# Reshaping a minibinder against a LysR-type domain

The target is an HTH lysR-type domain-containing protein from Pseudomonadota, possibly just one domain of it. Its site is mostly helical, with nonpolar side chains lying among charged residues and loops.

Target sequence: MDTKWLEDFVSLAETRSFSRSAQLRHITQSAFSRRIQSLEAWAGTDLINRSSYPTTLTPAGEVLHAKALELLQSLQSIKSEMKDEHDPKSDNHPA

Starting minibinder, 91 residues: SSEKEKKEIFRVYSNLLRFMKDQLEEFIEDLKEEAKKDKKGEGKEKKEKLLKKLIKLLKFLEDLLKESKDGEDTEEVFEEIMKEYEKILNQ

Computed backbone of the complex, before any changes:
Amino acid sequence: MDTKWLEDFVSLAETRSFSRSAQLRHITQSAFSRRIQSLEAWAGTDLINRSSYPTTLTPAGEVLHAKALELLQSLQSIKSEMKDEHDPKSDNHPA
Amino acid sequence: SSEKEKKEIFRVYSNLLRFMKDQLEEFIEDLKEEAKKDKKGEGKEKKEKLLKKLIKLLKFLEDLLKESKDGEDTEEVFEEIMKEYEKILNQ
């Protein structure tokens, strides 16, 4: 499982649209759908109600969405700290 | 419906915990290698400080999983580890 798959899922949960999320993620809709299917295989359960329009989440999908946001934030914080071993006094503020 | 939902939610938490453990192990190994390459100085000290925090967090997770018989409390374990993450990394 890859953090990209969680990010794809978060995008889908927010847009409720496979085509819109694929567009935002800069990949084909078929590639996006395969990544979501891979995430569902990893989770061991369906996360998306594909028979509904617009797209909705299963109860397990709702849980994963909420916890994926927490986990991705934590992992990104660690990654930033690992890569930012340079002096933090170096002032590169985006304005 | 309720039984199926509980089982599916249990799987989500169980896989999230496994993923978090694997990610922490990977970060620890990467950080050990980077710290070995650094010469003595501030960069090496920051990496070693972060490494200690990540090892402490992994140990905490492993202890929680060991106490969790058959994984029945995976949601509670996940919430505990996320709280400990905040505490350790904000020190």
């Amino acid at each position: 499982m890859d953090t990209k798959w969680l990010e794809d899922f978060v995008s889908l949960a927010e847009t409720r649209s496979f085509s819109r999320s694929a567009q935002l993620r800069h990949i084909t809709q078929s590639a996006f759908s395969r990544r979501i299917q891979s995430l569902e295989a990893w989770a061991g359960t369906d996360l998306i109600n594909r028979s509904s329009y617009p797209t909705t989440l299963t109860p397990a999908g709702e849980v994963l969405h909420a916890k994926a946001l927490e986990l991705l934030q934590s992992l990104q914080s660690i990654k930033s700290e690992m890569k930012d071993e340079h002096d933090p006094k170096s002032d590169n503020h985006p304005a | 419906s309720s039984e199926k939902e509980k089982k599916e939610i249990f799987r989500v938490y169980s896989n999230l915990l496994r993923f978090m453990k694997d990610q922490l192990e990977e970060f620890i190994e990467d950080l050990k290698e980077e710290a070995k390459k650094d010469k003595k100085g501030e960069g090496k000290e920051k990496k070693e400080k972060l490494l200690k925090k990540l090892i402490k967090l992994l140990k905490f997770l492993e202890d929680l999983l060991k106490e969790s018989k058959d994984g029945e409390d995976t949601e509670e374990v996940f919430e505990e580890i996320m709280k400990e993450y905040e505490k350790i990394l904000n020190q």

All structures and changes in binding described here are predictions rather than measurements. Each trial makes replacements in the best binder so far, called the reference. Residues belong to the binder unless marked as the target's.

## Trial 1: E5->I/Y13->A/F19->A

Problem: In helix 1, E5 touches target P59, Y13 target V63 and K67, and F19 target M1, T3, L6, L71 and L75. How well does the binder bind after these replacements?

Solution: Probably far less well. No reliable pose emerges. Shrinking two aromatic residues together may remove too much packing.

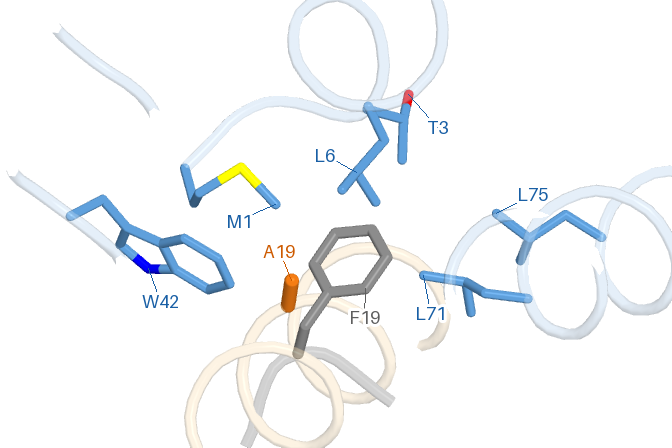
F19->A near target T3, L6 and L71, with the old side chain gray, the new one orange and target residues blue. Throughout, dashed lines are the polar contacts of just the one model drawn; the text counts only contacts that most of the models share.

## Trial 2: E5->K/N15->L/M82->Y

Problem: E5 touches target P59, N15 hydrogen-bonds to target W42's backbone, and helix 3's M82 meets target E70. Do these replacements gain affinity?

Solution: No, predicted affinity falls sharply. L15 reaches target W5, L39, W42 and A43, and Y82 bonds to target E70's backbone. However, K5, E8 and I9 lose contacts, perhaps loosening the start of helix 1.

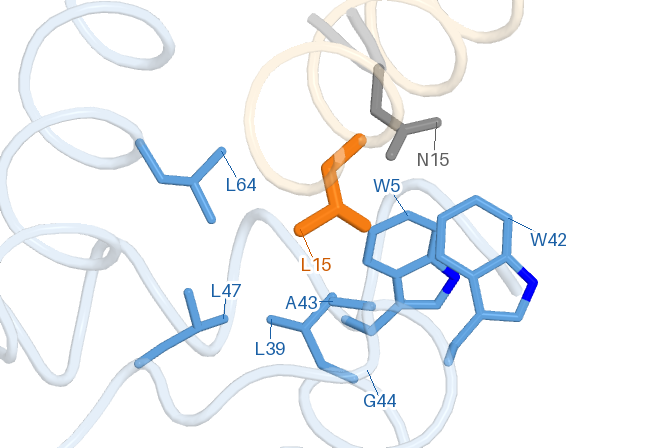
N15->L beside target W5, L39, W42 and A43.

## Trial 3: Y13->A/N15->H/E42->D

Problem: Y13 rests against target V63 and K67, and N15 against target W42; helix 2's E42 has no lasting contact. What is the expected effect?

Solution: Binding is expected to diminish. H15 keeps the backbone bond and adds target A43, while D42 stays uninvolved. A13 loses the tyrosine's contacts, the likeliest cost.

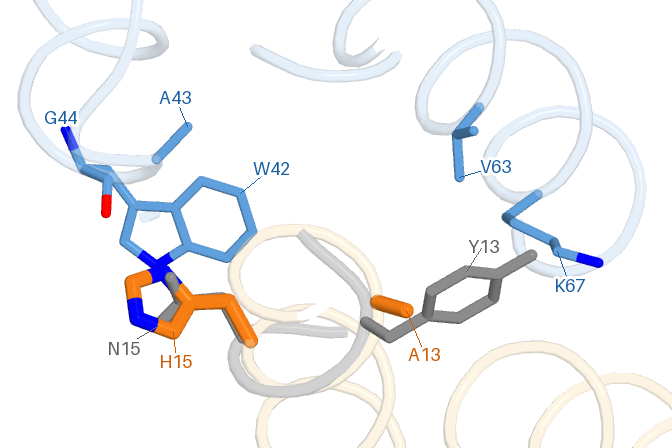
N15->H/Y13->A with target W42, V63 and K67.

## Trial 4: R11->K/F19->T/D30->E

Problem: Along helix 1, R11 bonds to target G44's backbone, F19 covers the target's N-terminal residues, L71 and L75, and D30 grazes target M82. Is this variant a stronger binder?

Solution: Yes, it is predicted to be stronger, and it becomes the reference. K11 keeps the bond, T19 makes only light contact, and the longer E30 settles against target M82. N15 loses its bond to target W42, but D22 bonds to target M1's backbone and Q23 meets target T3. The smaller threonine may let the target's N-terminus approach, though no replacement is tested alone.

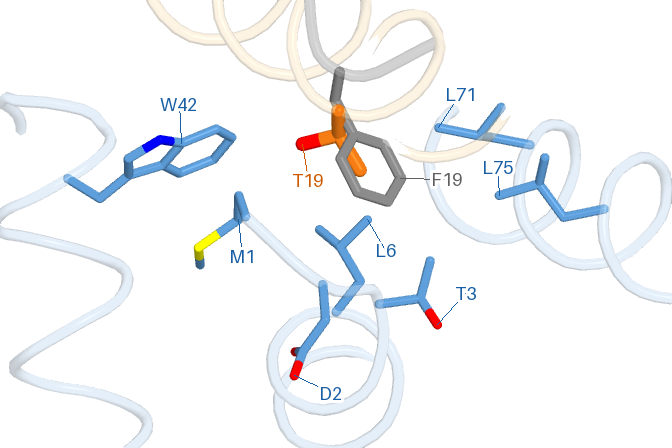
F19->T among target M1, T3, L6 and W42.

## Trial 5: V12->A/L31->T/S68->A

Problem: V12 touches target A60 and L64, L31 meets target M82, and loop residue S68 has no regular partner. Does this variant bind more tightly or more loosely?

Solution: Much more loosely than the reference, the prediction suggests, and its placement is uncertain. A short, polar threonine may be a poor partner for the target's methionine.

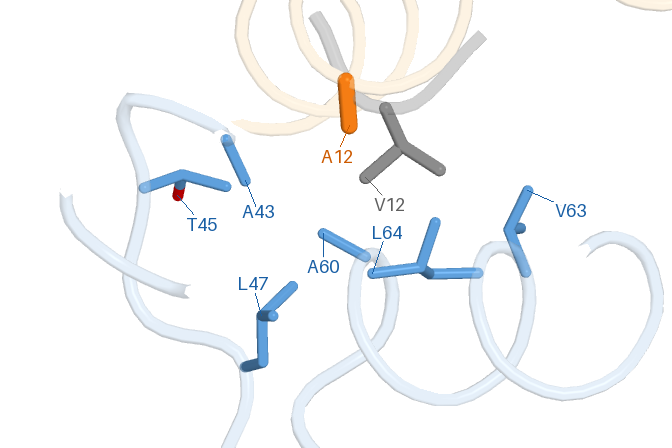
V12->A near target A60, V63 and L64.

## Trial 6: L16->F/M82->R/Y85->F

Problem: L16 nestles among target L6, L64, K67 and L71. In helix 3, M82 touches target E70 and Y85 bonds to target S74's backbone. How well does this variant bind?

Solution: Probably far less well, with no dependable pose. F16 may crowd its surroundings, and F85 lacks tyrosine's hydrogen-bonding hydroxyl.

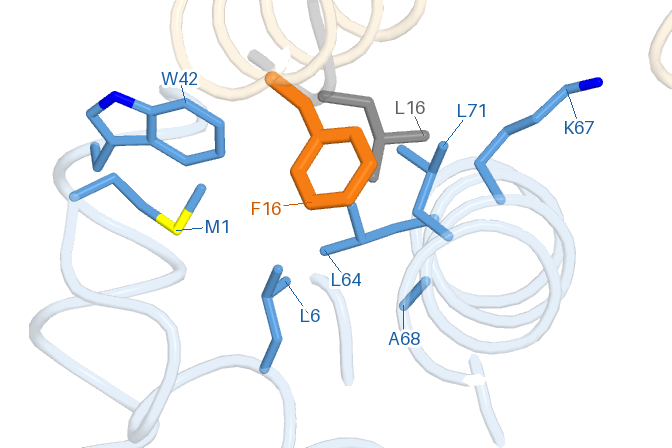
L16->F among target L6, L64, K67 and L71.

## Trial 7: E8->Y/M20->I/L50->R

Problem: E8 hydrogen-bonds to target T45, M20 touches target L71, and helix 2's L50 lies against target E81 and M82. Does affinity improve?

Solution: No, computed affinity drops steeply, and the complex is unresolved. Arginine may sacrifice leucine's nonpolar packing, despite the acidic residue nearby.

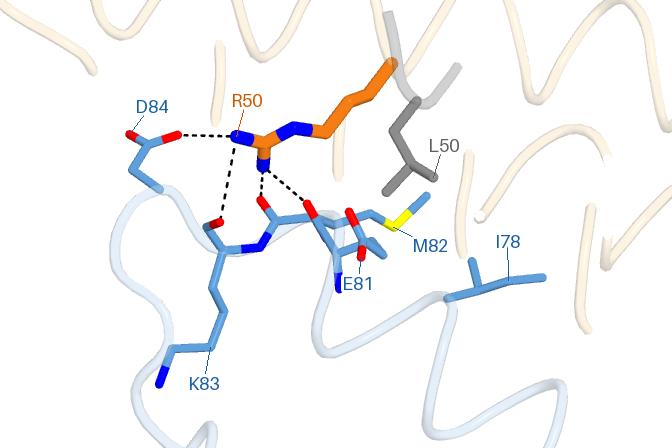
L50->R beside target E81, M82 and D84.

## Trial 8: Y13->F/F78->E/L89->V

Problem: Y13 and helix 3's F78 both touch target K67, while L89 meets target I78. What should happen to binding?

Solution: It is expected to diminish greatly, with no trustworthy pose. Glutamate could pair with the lysine's charge, but may cover its hydrocarbon stem less well than a ring does.

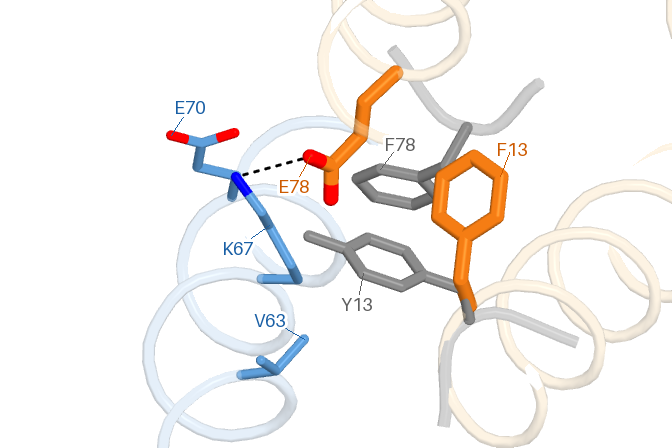
F78->E/Y13->F with target V63, K67 and E70.

## Trial 9: L16->S/L24->V/F27->V

Problem: L16 contacts the patch around target L64, L24 brushes target I78, and F27 spans target L75, I78, K79 and M82. Is this a stronger binder?

Solution: No, it is modelled as far weaker and cannot be placed reliably. All three side chains shrink, probably stripping nonpolar packing from helix 1.

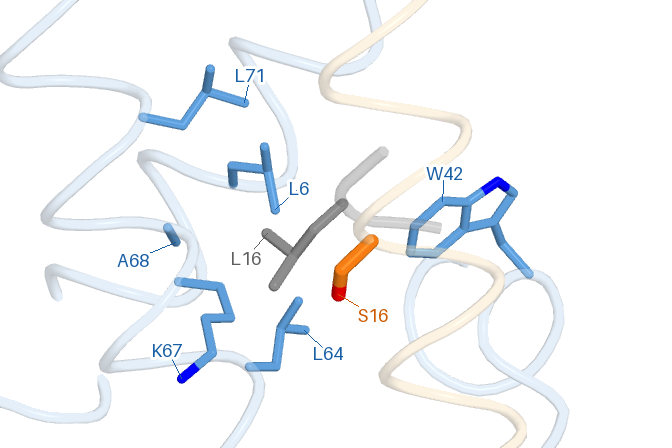
L16->S near target L6, L64 and L71.

## Trial 10: E5->D/E8->I/L24->I

Problem: E5 touches target P59, E8 bonds to target T45, and L24 grazes target I78. Is binding tighter or looser?

Solution: It is predicted to be far looser. D5 and I24 lose touch, and I8 meets target T45 without a hydrogen bond. The bonds from K11 and D22 also disappear, suggesting that helix 1 loses polar anchors.

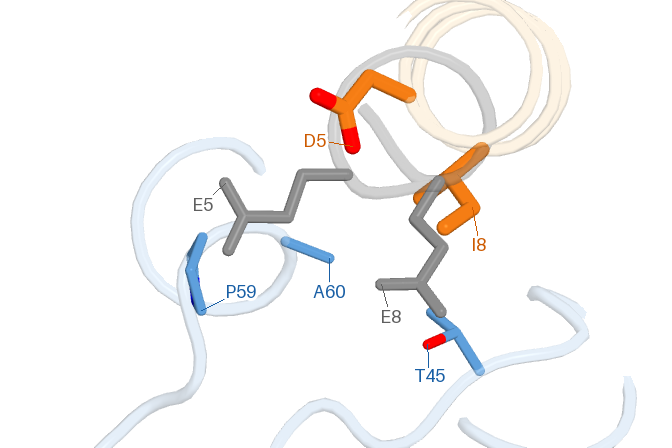
E8->I/E5->D beside target T45, P59 and A60.

## Trial 11: E8->Y/F78->Q/L89->H

Problem: E8 bonds to target T45, F78 leans on target K67, and L89 on target I78. How does binding fare after these replacements?

Solution: Probably far worse, and no clear pose forms. More polar side chains may weaken helix 3's packing, and tyrosine may not reproduce E8's bond.

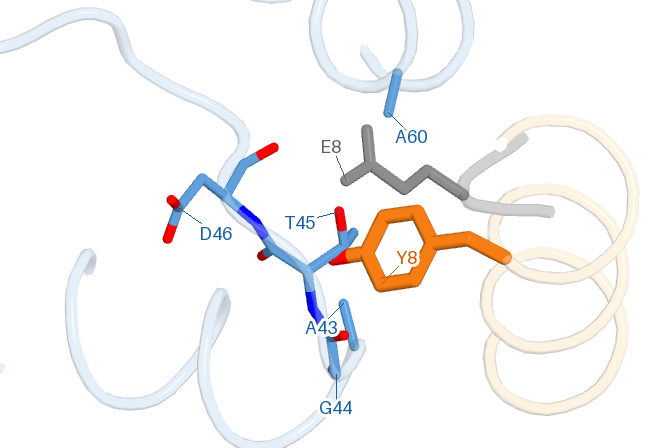
E8->Y near target G44 and T45, with the variant laid onto the earlier design's pose.

## Trial 12: V12->M/N15->V/M20->L

Problem: V12 touches target A60 and L64, N15 meets target W42 and bonds to target A43's backbone, and M20 touches target L71. Is there an affinity gain?

Solution: No, a large loss is predicted, with the placement in doubt. Methionine may be too long for position 12, though the other replacements could contribute.

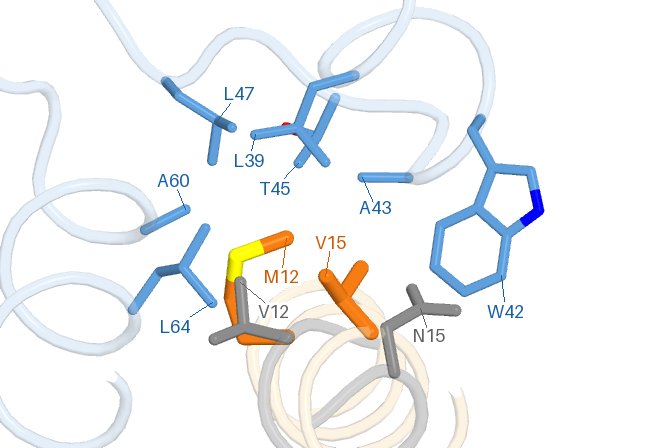
V12->M/N15->V among target W42, A43, A60 and L64.

## Trial 13: Y13->F/L16->F/E79->R

Problem: Y13 and L16 both contact target K67, which forms a salt bridge with helix 3's E79. What effect is expected?

Solution: Binding is expected to weaken greatly, with no convincing pose. Arginine likely turns attraction into repulsion, and F16 may again be too bulky.

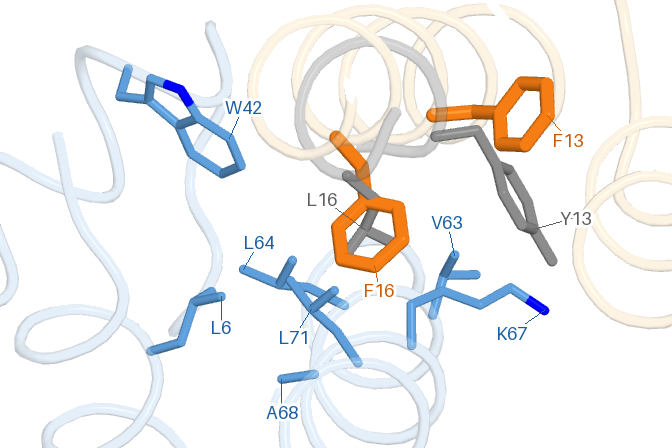
L16->F/Y13->F with target V63, L64, K67 and L71.

## Trial 14: E8->L/N15->Y/E30->R

Problem: E8 bonds to target T45 and N15 to target A43's backbone, while E30 touches target M82. Is this variant stronger?

Solution: No, predicted binding is far weaker, and the pose changes. L8 meets target A43 and A60, while Y15 and R30 bond to the backbones of target M1 and M82, respectively. Losing the original polar anchors may let the binder shift.

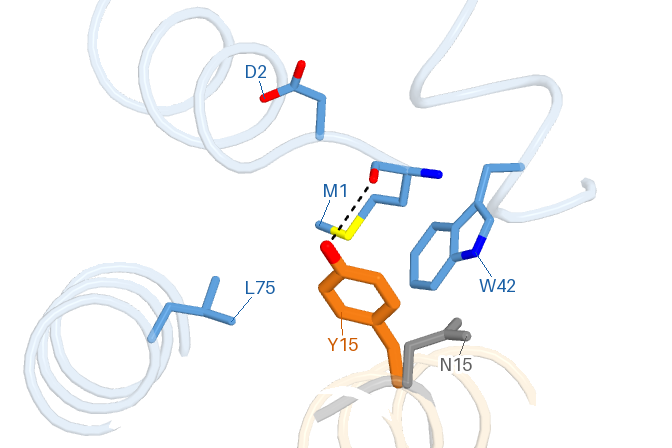
N15->Y near target M1, D2 and W42, with the old binder laid onto the variant's pose.

## Trial 15: E8->D/I9->L/L16->F

Problem: E8 bonds to target T45, I9 touches target V63, and L16 lies by target L64 and L71. Does the variant hold more tightly or more loosely?

Solution: Far more loosely, by prediction, with no settled pose. Every variant carrying F16 fares this way, which suggests crowding without proving it.

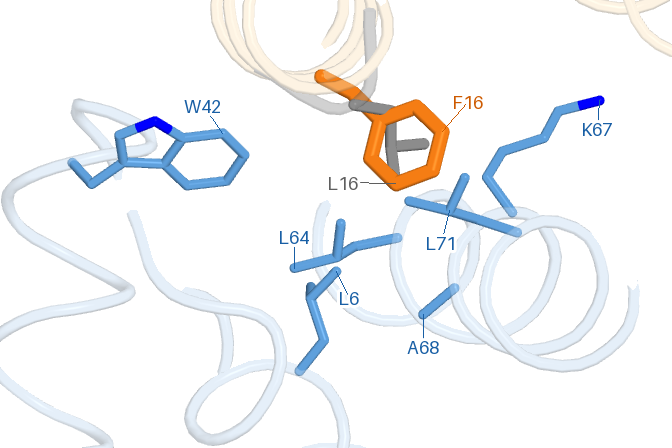
L16->F beside target L64, A68 and L71.

## Trial 16: N15->W/F27->V/L31->Y

Problem: N15 touches target W42 and A43, F27 spans target L75, I78, K79 and M82, and L31 meets target M82. How well does this variant bind?

Solution: Probably far less well. W15 spreads from target M1 to L39 and L64, and Y31 retains target M82. But V27 keeps only target K79, and E30 and L50 lose contacts, which may outweigh the tryptophan's added packing.

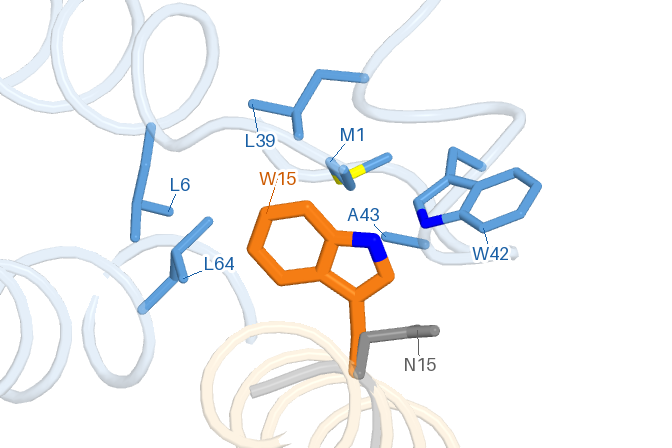
N15->W among target M1, L39, W42 and L64.

## Trial 17: L16->D/L31->N/K47->R

Problem: L16 lies among target L6, L64, K67 and L71, L31 touches target M82, and helix 2's K47 skims target E85. Does affinity rise?

Solution: No, modelled affinity falls heavily, leaving no reliable pose. Burying aspartate's charge among leucines is probably costly.

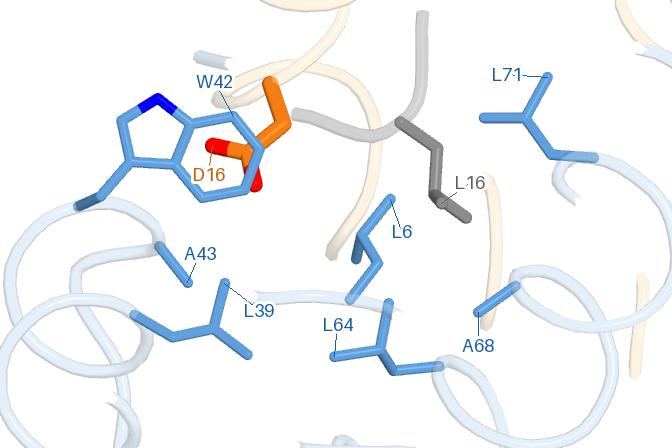
L16->D near target L6, L64 and L71, with the variant laid onto the earlier design's pose.

## Trial 18: V12->A/N15->I/K46->R

Problem: V12 touches target A60 and L64, N15 bonds to target A43's backbone, and helix 2's K46 to target E85's. What is the expected effect?

Solution: Binding is expected to improve, and this variant becomes the reference. I15 fits against target L39, W42, A43 and L64, while A12 keeps target A60. R46 bonds to the backbones of target E81 and D84, and K11 and L16 gain contacts. Alanine may make room for isoleucine; it also appears in trial 5, so its value may depend on the accompanying replacements.

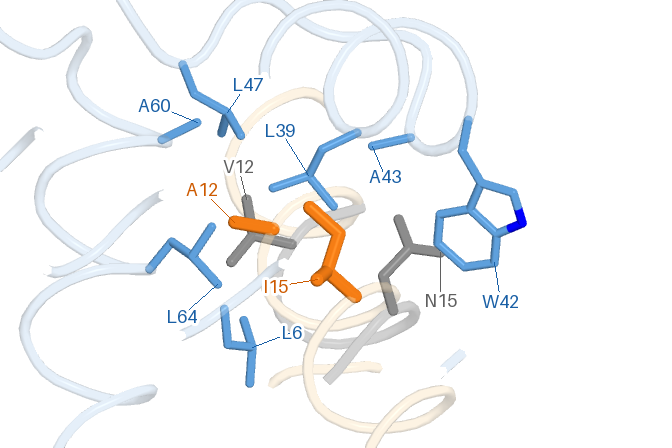
N15->I/V12->A among target L39, W42, A60 and L64.

## What this target wants

The best design combines R11->K/F19->T/D30->E with V12->A/N15->I/K46->R and is predicted to bind far better than the start.

Final sequence: SSEKEKKEIFKAYSILLRTMKDQLEEFIEELKEEAKKDKKGEGKERKEKLLKKLIKLLKFLEDLLKESKDGEDTEEVFEEIMKEYEKILNQ

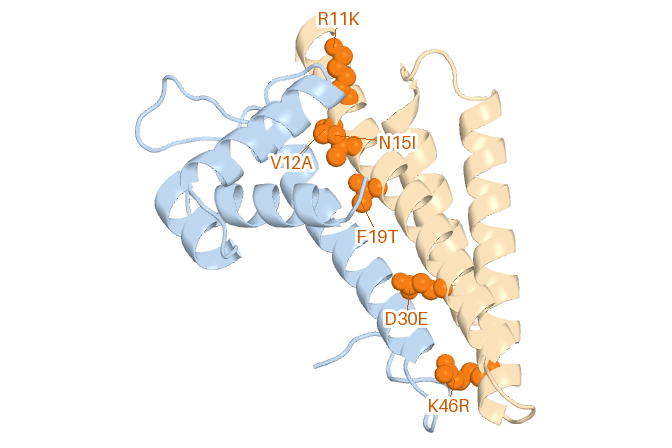
The final complex, with the target pale blue, the binder pale orange and side chains that differ from the start as orange spheres.

The predictions favor a nonpolar face on helix 1: isoleucine at 15 against target W42, paired with alanine at 12, leucine at 16 between target L64 and L71, and aromatic rings at 13 and 27. Threonine suffices at 19. E30, L31 and L50 gather around target M82, while F78 and Y85 add packing from helix 3.

Around that face, they favor glutamate at 8 beside target T45, an acidic E79 opposite target K67, and side chains that hydrogen-bond to the target's backbone at 11, 22, 46 and 85.

They disfavor variants with aromatic or polar residues at 16, valine at 27, polar residues at 78 or reversed charge at 79. Because replacements always come in groups, these preferences remain inferences.